Client: The target is a gamma-butyrobetaine hydroxylase-like N-terminal domain-containing protein, and what I have may be just one domain of it: MQTPTNINLNKVKTLLTITFDKIDYPLSAEYLRVYSPSAEVVGHGKGQEILQLNKKNVTILRIQPTGNYAVILFFSDNHDSGIYSWSHLHKLALNHDKLWHKYLQRLKDAGHTYPQL
The starting design is a 67-residue minibinder, and it is our first template: DDPGAFNFNFARFRKIIREFRKLEAAAGGGFSRAEARKFFRRARKNPDSEFAEDLFQMFLSFLKQEQ

Predicted starting complex, target first:
Amino acid sequence: MQTPTNINLNKVKTLLTITFDKIDYPLSAEYLRVYSPSAEVVGHGKGQEILQLNKKNVTILRIQPTGNYAVILFFSDNHDSGIYSWSHLHKLALNHDKLWHKYLQRLKDAGHTYPQL
Amino acid sequence: DDPGAFNFNFARFRKIIREFRKLEAAAGGGFSRAEARKFFRRARKNPDSEFAEDLFQMFLSFLKQEQ
Repeated sequence: MQTPTNINLNKVKTLLTITFDKIDYPLSAEYLRVYSPSAEVVGHGKGQEILQLNKKNVTILRIQPTGNYAVILFFSDNHDSGIYSWSHLHKLALNHDKLWHKYLQRLKDAGHTYPQL
Repeated sequence: DDPGAFNFNFARFRKIIREFRKLEAAAGGGFSRAEARKFFRRARKNPDSEFAEDLFQMFLSFLKQEQ
């Protein structure tokens, strides 16, 4: 399990920059929110992910530790059920562009445009 | 440097934990939660951050696991 070397949230609470192996990975609160590992987002099995809408303006309000291996992120839309392990955050960081493009395509396939008004 | 709203540096916190443990040993026993909080608040640049309690809980969680 690779542990980050640093976690930073900007002053306006919209960007969580996580550092692994001296590389900074800027992860927006929106990105983290739409890929929350909670059951409300991942659903009940593979291919059952629940499309998250209207999360452009979410911010991170709390970062609560769970042991020394994860954090719970509390979002301004009252979502607080996702446990983000260091390995999950590393996966989100390494695959950011692929996963972000996939999310945008899911929005398009469901009839939504980005940015959502 | 601008720490933002929340900043947790893992190497720095390990150093802070080692220093805290040295002080405990020199004092002949463990410090209370209140003593740990006072020690940790002195080590931070932004003690009045809205994330101050979250950062202290991060410190405590790592303190328990780094024994």
Where on the target does it sit?

Consultant: Mainly on two strands. One runs from the target's Thr5 to Asn10, and the binder lays its own first strand alongside it. The other side covers the target's Leu61 to Pro65 and Val71, facing the binder's third helix and the loop before it. Nearby target loops add Thr3, Lys13 and Asn68, and a target helix adds Trp86. Both the structures and the binding outcomes here are computer predictions; nobody has measured them.

Client: The first trial combines F8L, F10W and E50K. How would you classify the effect on binding: increased, decreased or unchanged?

Consultant: In the template, Phe8 pairs backbone to backbone with the target's Ile7. Phe10 covers the target's Thr3, Pro4, Thr5, Ile7 and Trp86, and Glu50 forms a salt bridge with the target's Lys13. The predicted effect is a large decrease, so the template stays. Leu8 keeps its backbone pairing, but Trp10 now touches only the target's Thr5, and Lys50 sits close to the target's Lys13. Two positive charges side by side probably repel, though the trial cannot separate the three mutations.

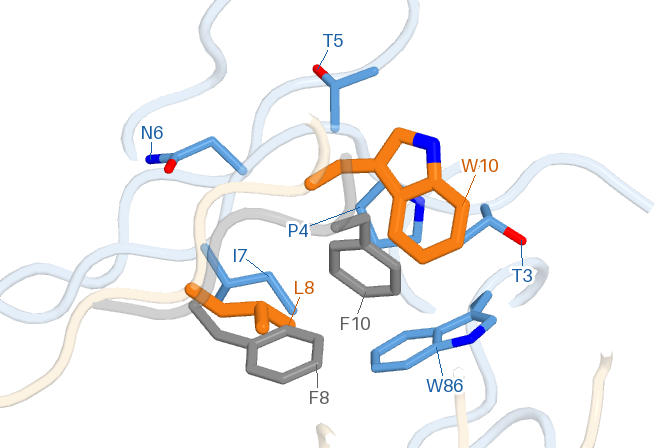
F10W and F8L beside the target's Thr3, Pro4, Thr5, Asn6, Ile7 and Trp86, with the old side chains in gray, the new ones in orange and the target's residues in blue. In every panel, a dashed line is a polar contact in that particular model; the text counts only contacts that most of the models share.

Client: Next, A5E, Q57L and F62L on the same template. Is this variant worth synthesizing if I want tighter binding?

Consultant: Ala5 pairs through its backbone with the target's Leu9, Gln57 rests on the target's Pro65, and Phe62 on its Asn68. No, it is predicted to bind far worse, and the template is kept. Glu5 loses the strand pairing and leans on the target's Asn10 instead, Leu57 has no lasting contact, and Leu62 still reaches Asn68. A likely factor is the lost pairing at position 5, where a small residue has become a large, charged one.

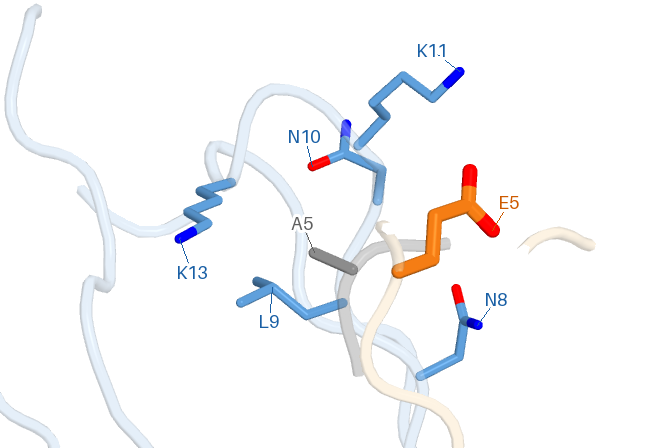
A5E beside the target's Asn8, Leu9, Asn10, Lys11 and Lys13.

Client: Then G4N, F6K and E50Q. Is that bad news for binding?

Consultant: Gly4 only grazes the target's loop around Asn8 to Lys11. Phe6 sits against the target's Ile7 and Ile63 and pairs with its Leu9, and Glu50 holds the salt bridge to Lys13. Yes, bad news: the model expects much weaker binding, and the template is unchanged. No reliable placement comes out for this variant, so there are no new contacts to read. Putting a charged lysine where Phe6 met greasy side chains is a plausible cause, as is losing the charge at position 50.

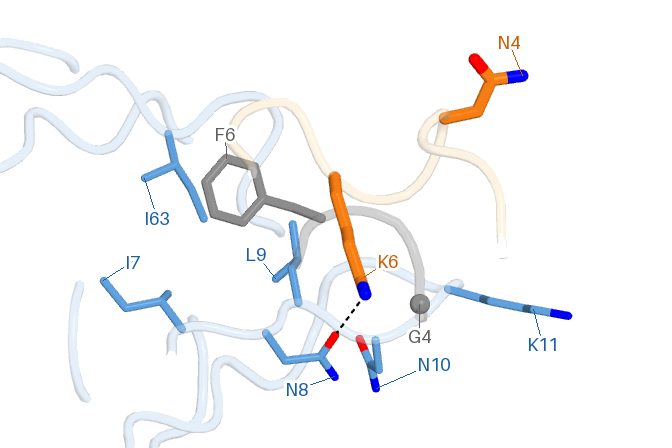
F6K and G4N beside the target's Ile7, Asn8, Leu9, Asn10, Lys11 and Ile63.

Client: What about P3N, F10R and Q65E? Do they undermine what the template already does well?

Consultant: Pro3 makes a backbone hydrogen bond to the target's Asn8, Phe10 has the broad contacts described earlier, and Gln65 touches the target's Asn68. No, they build on it: binding is predicted to improve, and this variant becomes the new template. Asn3 has no steady contact, and Glu65 only brushes Asn68. Arg10 keeps its pairing with the target's Thr5 and adds a side-chain hydrogen bond to the backbone of Thr3. That bond, which phenylalanine cannot make, may help, but the three mutations arrived together.

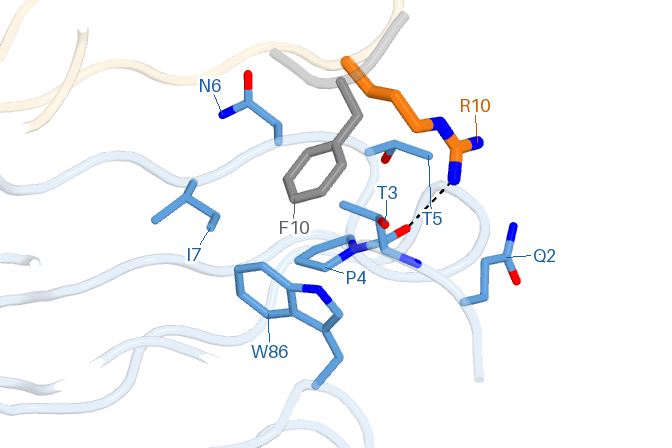
F10R beside the target's Gln2, Thr3, Pro4, Thr5, Asn6, Ile7 and Trp86.

Client: On that new template, G4P, R10I and E65Q. Do they strengthen or weaken the complex?

Consultant: Gly4 and Glu65 make only light contacts, while Arg10 has the bond to Thr3 and the pairing with Thr5. The prediction is neither: binding stays about the same, so the template is kept. Pro4 touches the target's Asn8, Gln65 touches Asn68, and Ile10 rests on Thr3 and Thr5 with its pairing intact. Perhaps Ile10's greasy contact makes up for the lost hydrogen bond, or another mutation does.

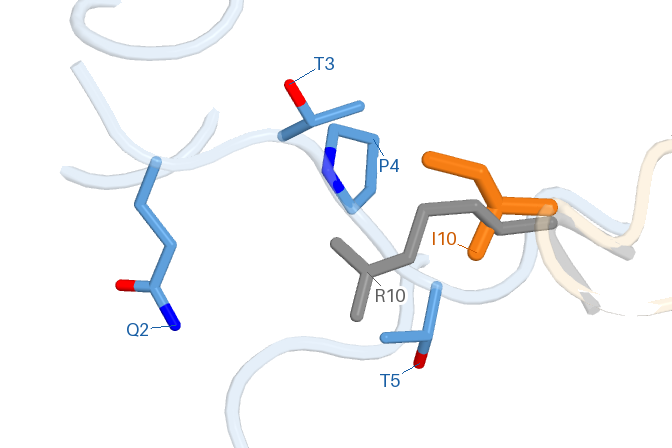
R10I beside the target's Gln2, Thr3, Pro4 and Thr5.

Client: Now D2P, G4S and S61A. Increased, decreased or unchanged?

Consultant: Asp2 touches nothing steadily, Gly4 grazes the loop, and Ser61's side chain hydrogen-bonds to the backbone of the target's Gly67. Increased, by the prediction, so these three mutations are carried into the template. Pro2 still has no steady contact, and Ala61 gives up its hydrogen bond for a light touch. Ser4 gains a hydrogen bond to the target's Asn8, and Phe62 regains Asn68. The small polar side chain at position 4 is a reasonable candidate for the gain, though nothing isolates it.

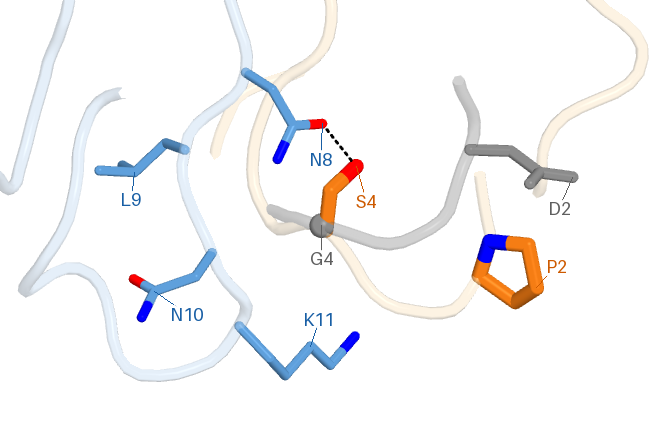
G4S and D2P beside the target's Asn8, Leu9, Asn10 and Lys11.

Client: With those in place, P2K, N7R and D54E. Worth synthesizing?

Consultant: Pro2 is idle. Asn7 hydrogen-bonds to the target's Asn6 and Asn8. Asp54 forms a salt bridge with the target's Arg62 and a side-chain hydrogen bond to the backbone of Ile63. Probably not: binding is predicted to be worse, and the template stands. Lys2 just reaches the target's Lys11, and Arg7 loses both hydrogen bonds. Glu54 keeps the salt bridge but not the bond to Ile63. The charge is the same, so the longer side chain may simply fit less well.

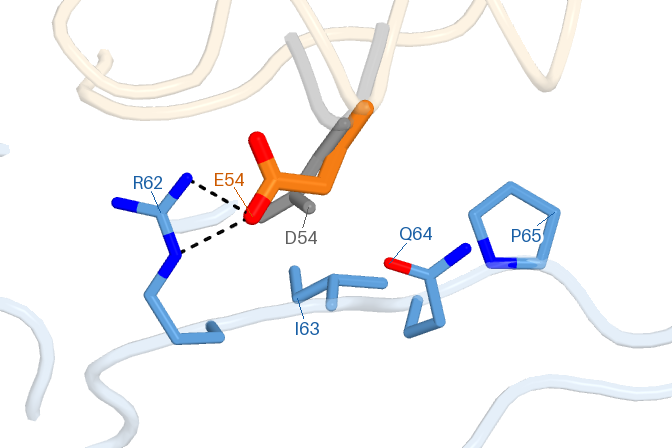
D54E beside the target's Arg62, Ile63, Gln64 and Pro65.

Client: Same position, different chemistry: D54W, with N7I and E65S. Good news or bad?

Consultant: Asp54 and Asn7 make the bonds just described, and Glu65 touches the target's Asn68. Bad news, with a large predicted loss, so the template does not change. Trp54 lies over the target's Arg62, Ile63 and Gln64, Ile7 makes only glancing contact, and Ser65 still meets Asn68. Tryptophan covers plenty of surface but has no negative charge to offer Arg62, which may be why its contacts don't compensate.

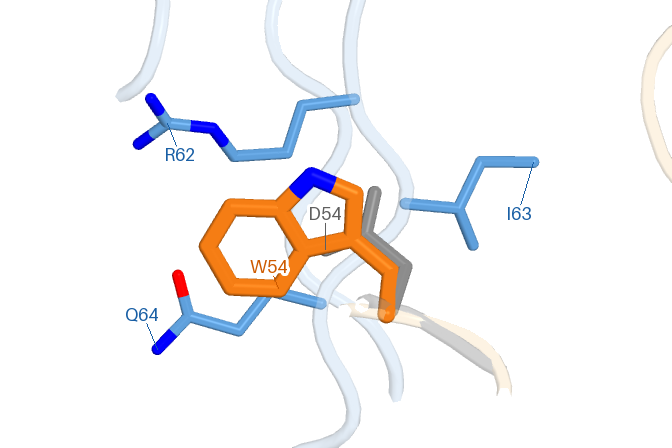
D54W beside the target's Arg62, Ile63 and Gln64.

Client: F6L, F8M and Q57M swap in other greasy side chains. Do they undermine the template?

Consultant: Phe6 covers the target's Ile7 and Ile63, Phe8 covers Thr3 and Ile7, and both pair with the target's strand. Gln57 rests on Pro65. Yes, they undermine it: predicted binding falls sharply, and the template is retained. The model finds no dependable pose, so the contacts can't say why. Greasiness alone may not replace the flat aromatic rings.

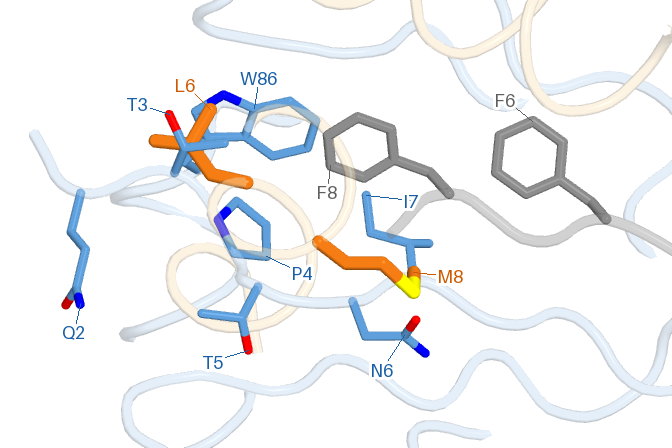
F8M and F6L, laid onto the earlier design's pose, beside the target's Gln2, Thr3, Pro4, Thr5, Asn6, Ile7 and Trp86.

Client: F8L returns, now with E50D and D54S. Stronger or weaker?

Consultant: Phe8 covers Thr3 and Ile7, Glu50 bridges to Lys13, and Asp54 bridges to Arg62. Much weaker, according to the prediction, and the template is kept. Leu8 retains only its backbone pairing. Asp50 makes no steady contact despite its matching charge, and Ser54 keeps the bond to Ile63's backbone but not the salt bridge. Aspartate is shorter than glutamate, so it probably can't reach Lys13. Two salt bridges vanish at once, and their shares can't be separated.

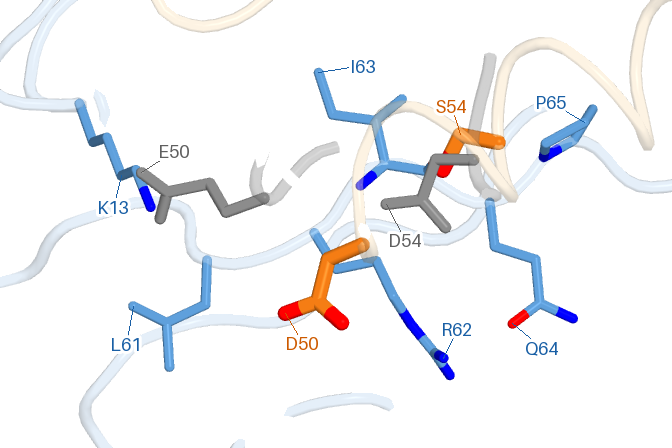
D54S and E50D beside the target's Lys13, Leu61, Arg62, Ile63, Gln64 and Pro65.

Client: N7Q, R21L and Q57E next. How do you classify them?

Consultant: Asn7 hydrogen-bonds to the target's Asn6 and Asn8, Arg21 makes no steady contact, and Gln57 rests on Pro65. Unchanged, as far as the model can tell, so the template remains. Gln7 only skims the target's strand, Leu21 is still uninvolved, and Glu57 stays on Pro65. Asn7's hydrogen bonds therefore look less than essential, unless another mutation masks their loss.

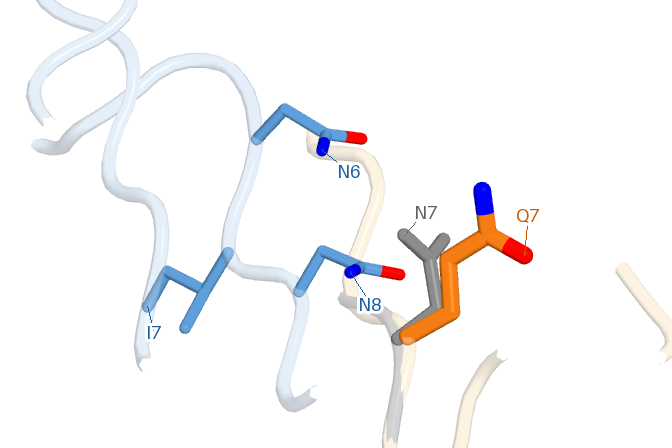
N7Q beside the target's Asn6, Ile7 and Asn8.

Client: And P2S, N9L and R10E? Would you synthesize that one?

Consultant: Pro2 is idle, Asn9 hydrogen-bonds to the target's Asn6, and Arg10 has its bond to Thr3 and pairing with Thr5. No, it is predicted to bind far worse, and the template holds. No trustworthy pose emerges, so the cause stays open. Leucine cannot replace Asn9's side-chain polarity, and glutamate reverses the charge at position 10; either could matter.

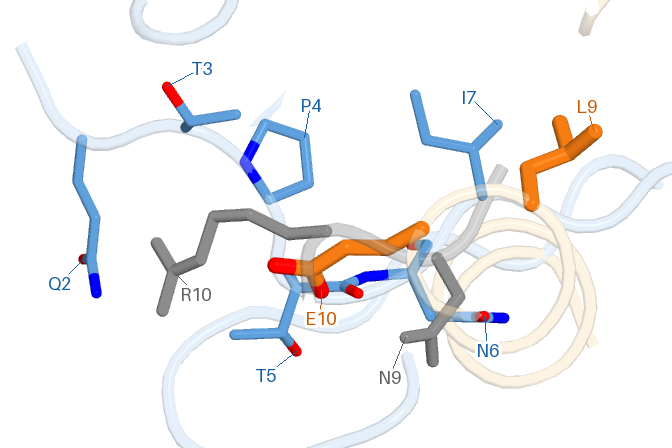
R10E and N9L, laid onto the earlier design's pose, beside the target's Gln2, Thr3, Pro4, Thr5, Asn6 and Ile7.

Client: F8V, N9S and F62E: bad news for binding?

Consultant: Phe8 covers Thr3 and Ile7, Asn9 bonds to Asn6, and Phe62 touches Thr3 and Asn68. Yes, bad news, with a large predicted drop; the template survives. The whole binder shifts on the target. Val8 keeps only its backbone pairing, Ser9 brushes Thr5 and Asn6, and Glu62 has no steady contact. Smaller or charged side chains probably cover this surface poorly.

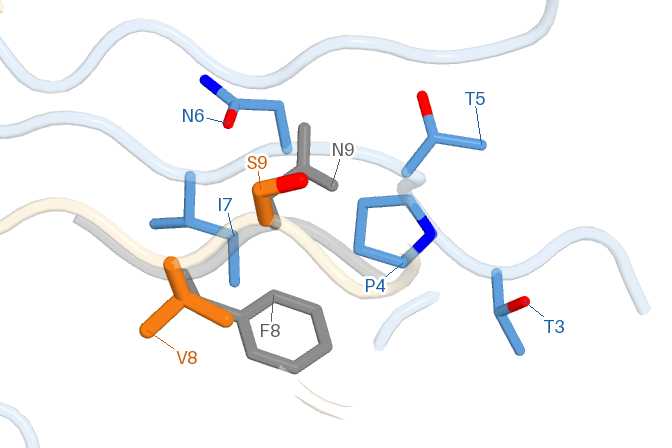
F8V and N9S beside the target's Thr3, Pro4, Thr5, Asn6 and Ile7.

Client: F6Y keeps the ring, and it comes with F8N and E65K. Does the set undermine the template?

Consultant: Phe6 and Phe8 hold the places already described, and Glu65 touches Asn68. Yes, it does: the predicted loss is large, and the template is not replaced. Again there is no confident placement. Asn8 swaps a greasy ring for a small polar group, a likely problem, but tyrosine's share is unknown.

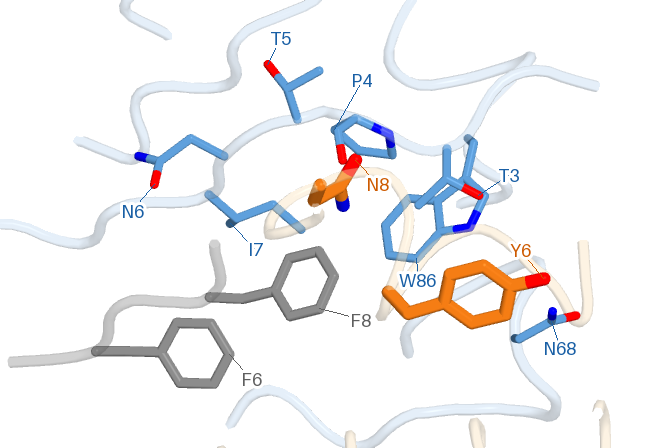
F8N and F6Y, laid onto the earlier design's pose, beside the target's Thr3, Pro4, Thr5, Asn6, Ile7, Asn68 and Trp86.

Client: F6E, M58A and E65Q. Does the complex get stronger or weaker?

Consultant: Phe6 sits on Ile7 and Ile63, Met58 on Pro65, and Glu65 on Asn68. Far weaker, the model predicts, so the template stays put. It gives no firm pose. A negative charge among greasy neighbors is the likeliest suspect, and trimming Met58 to alanine also removes bulk.

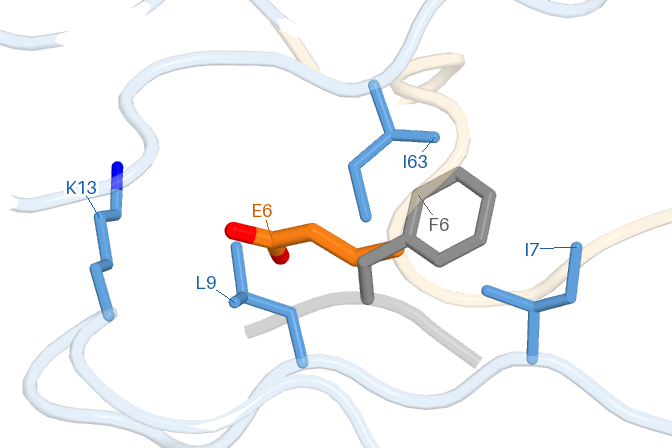
F6E beside the target's Ile7, Leu9, Lys13 and Ile63.

Client: S4M, E50W and F51Y. Increased, decreased or unchanged?

Consultant: Ser4 hydrogen-bonds to Asn8, Glu50 bridges to Lys13, and Phe51 spans the target's Leu9, Lys13, Leu61, Arg62 and Ile63. Decreased, and by a wide margin in the prediction; the template stays. Met4 and Trp50 make only light contacts. Tyr51 gains a hydrogen bond to Ile60's backbone but loses Arg62 and Ile63, and Ala5 loses its pairing with Leu9. Tryptophan's lack of charge probably costs the Lys13 salt bridge.

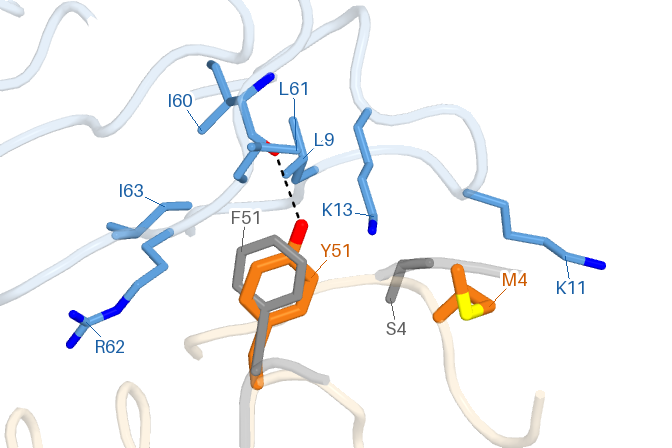
F51Y and S4M beside the target's Leu9, Lys11, Lys13, Ile60, Leu61, Arg62 and Ile63.

Client: So which design comes out best overall?

Consultant: The template set by D2P, G4S and S61A, which also carries P3N, F10R and Q65E. It is predicted to bind far better than the starting design. Its sequence: DPNSAFNFNRARFRKIIREFRKLEAAAGGGFSRAEARKFFRRARKNPDSEFAEDLFQMFLAFLKEEQ

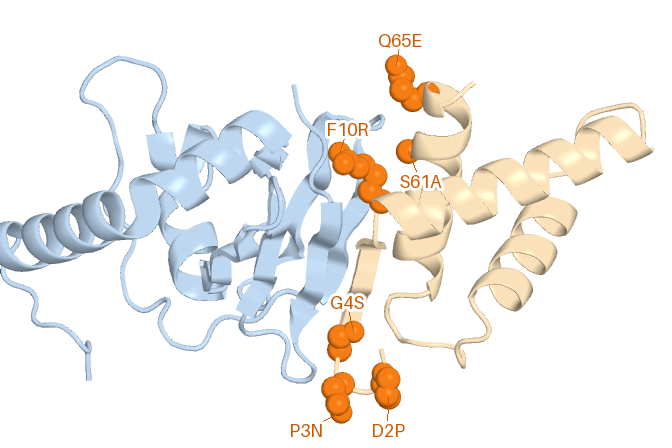
The whole final complex, with the target in pale blue, the binder in pale orange and the side chains that differ from the start as orange spheres.

Client: What does this target want from a binder?

Consultant: The predictions favor a strand that pairs with the target's Thr5 to Leu9 and carries phenylalanine at binder positions 6 and 8. Every replacement tried there came with a large predicted loss, though always alongside other mutations. Keep position 5 small.

Position 50 favors glutamate, facing Lys13: lysine, glutamine, aspartate and tryptophan all appeared in much weaker variants. Position 54 favors aspartate for Arg62 and Ile63. Glutamate came with a smaller loss than tryptophan or serine did. Phenylalanine at 51 and 62 also looks worth keeping, on thinner evidence, as does asparagine at 9.

Other positions are looser. Position 10 accepts arginine or isoleucine, but glutamate appeared in a poor variant. Serine suits position 4, and proline seems tolerated. Glutamine at 7 and glutamate at 57 came without a predicted loss, and position 65 gives no clear verdict.

Above all, avoid positive charge facing Lys13, charge in place of the strand's phenylalanines, and trading Asp54's salt bridge for sheer bulk.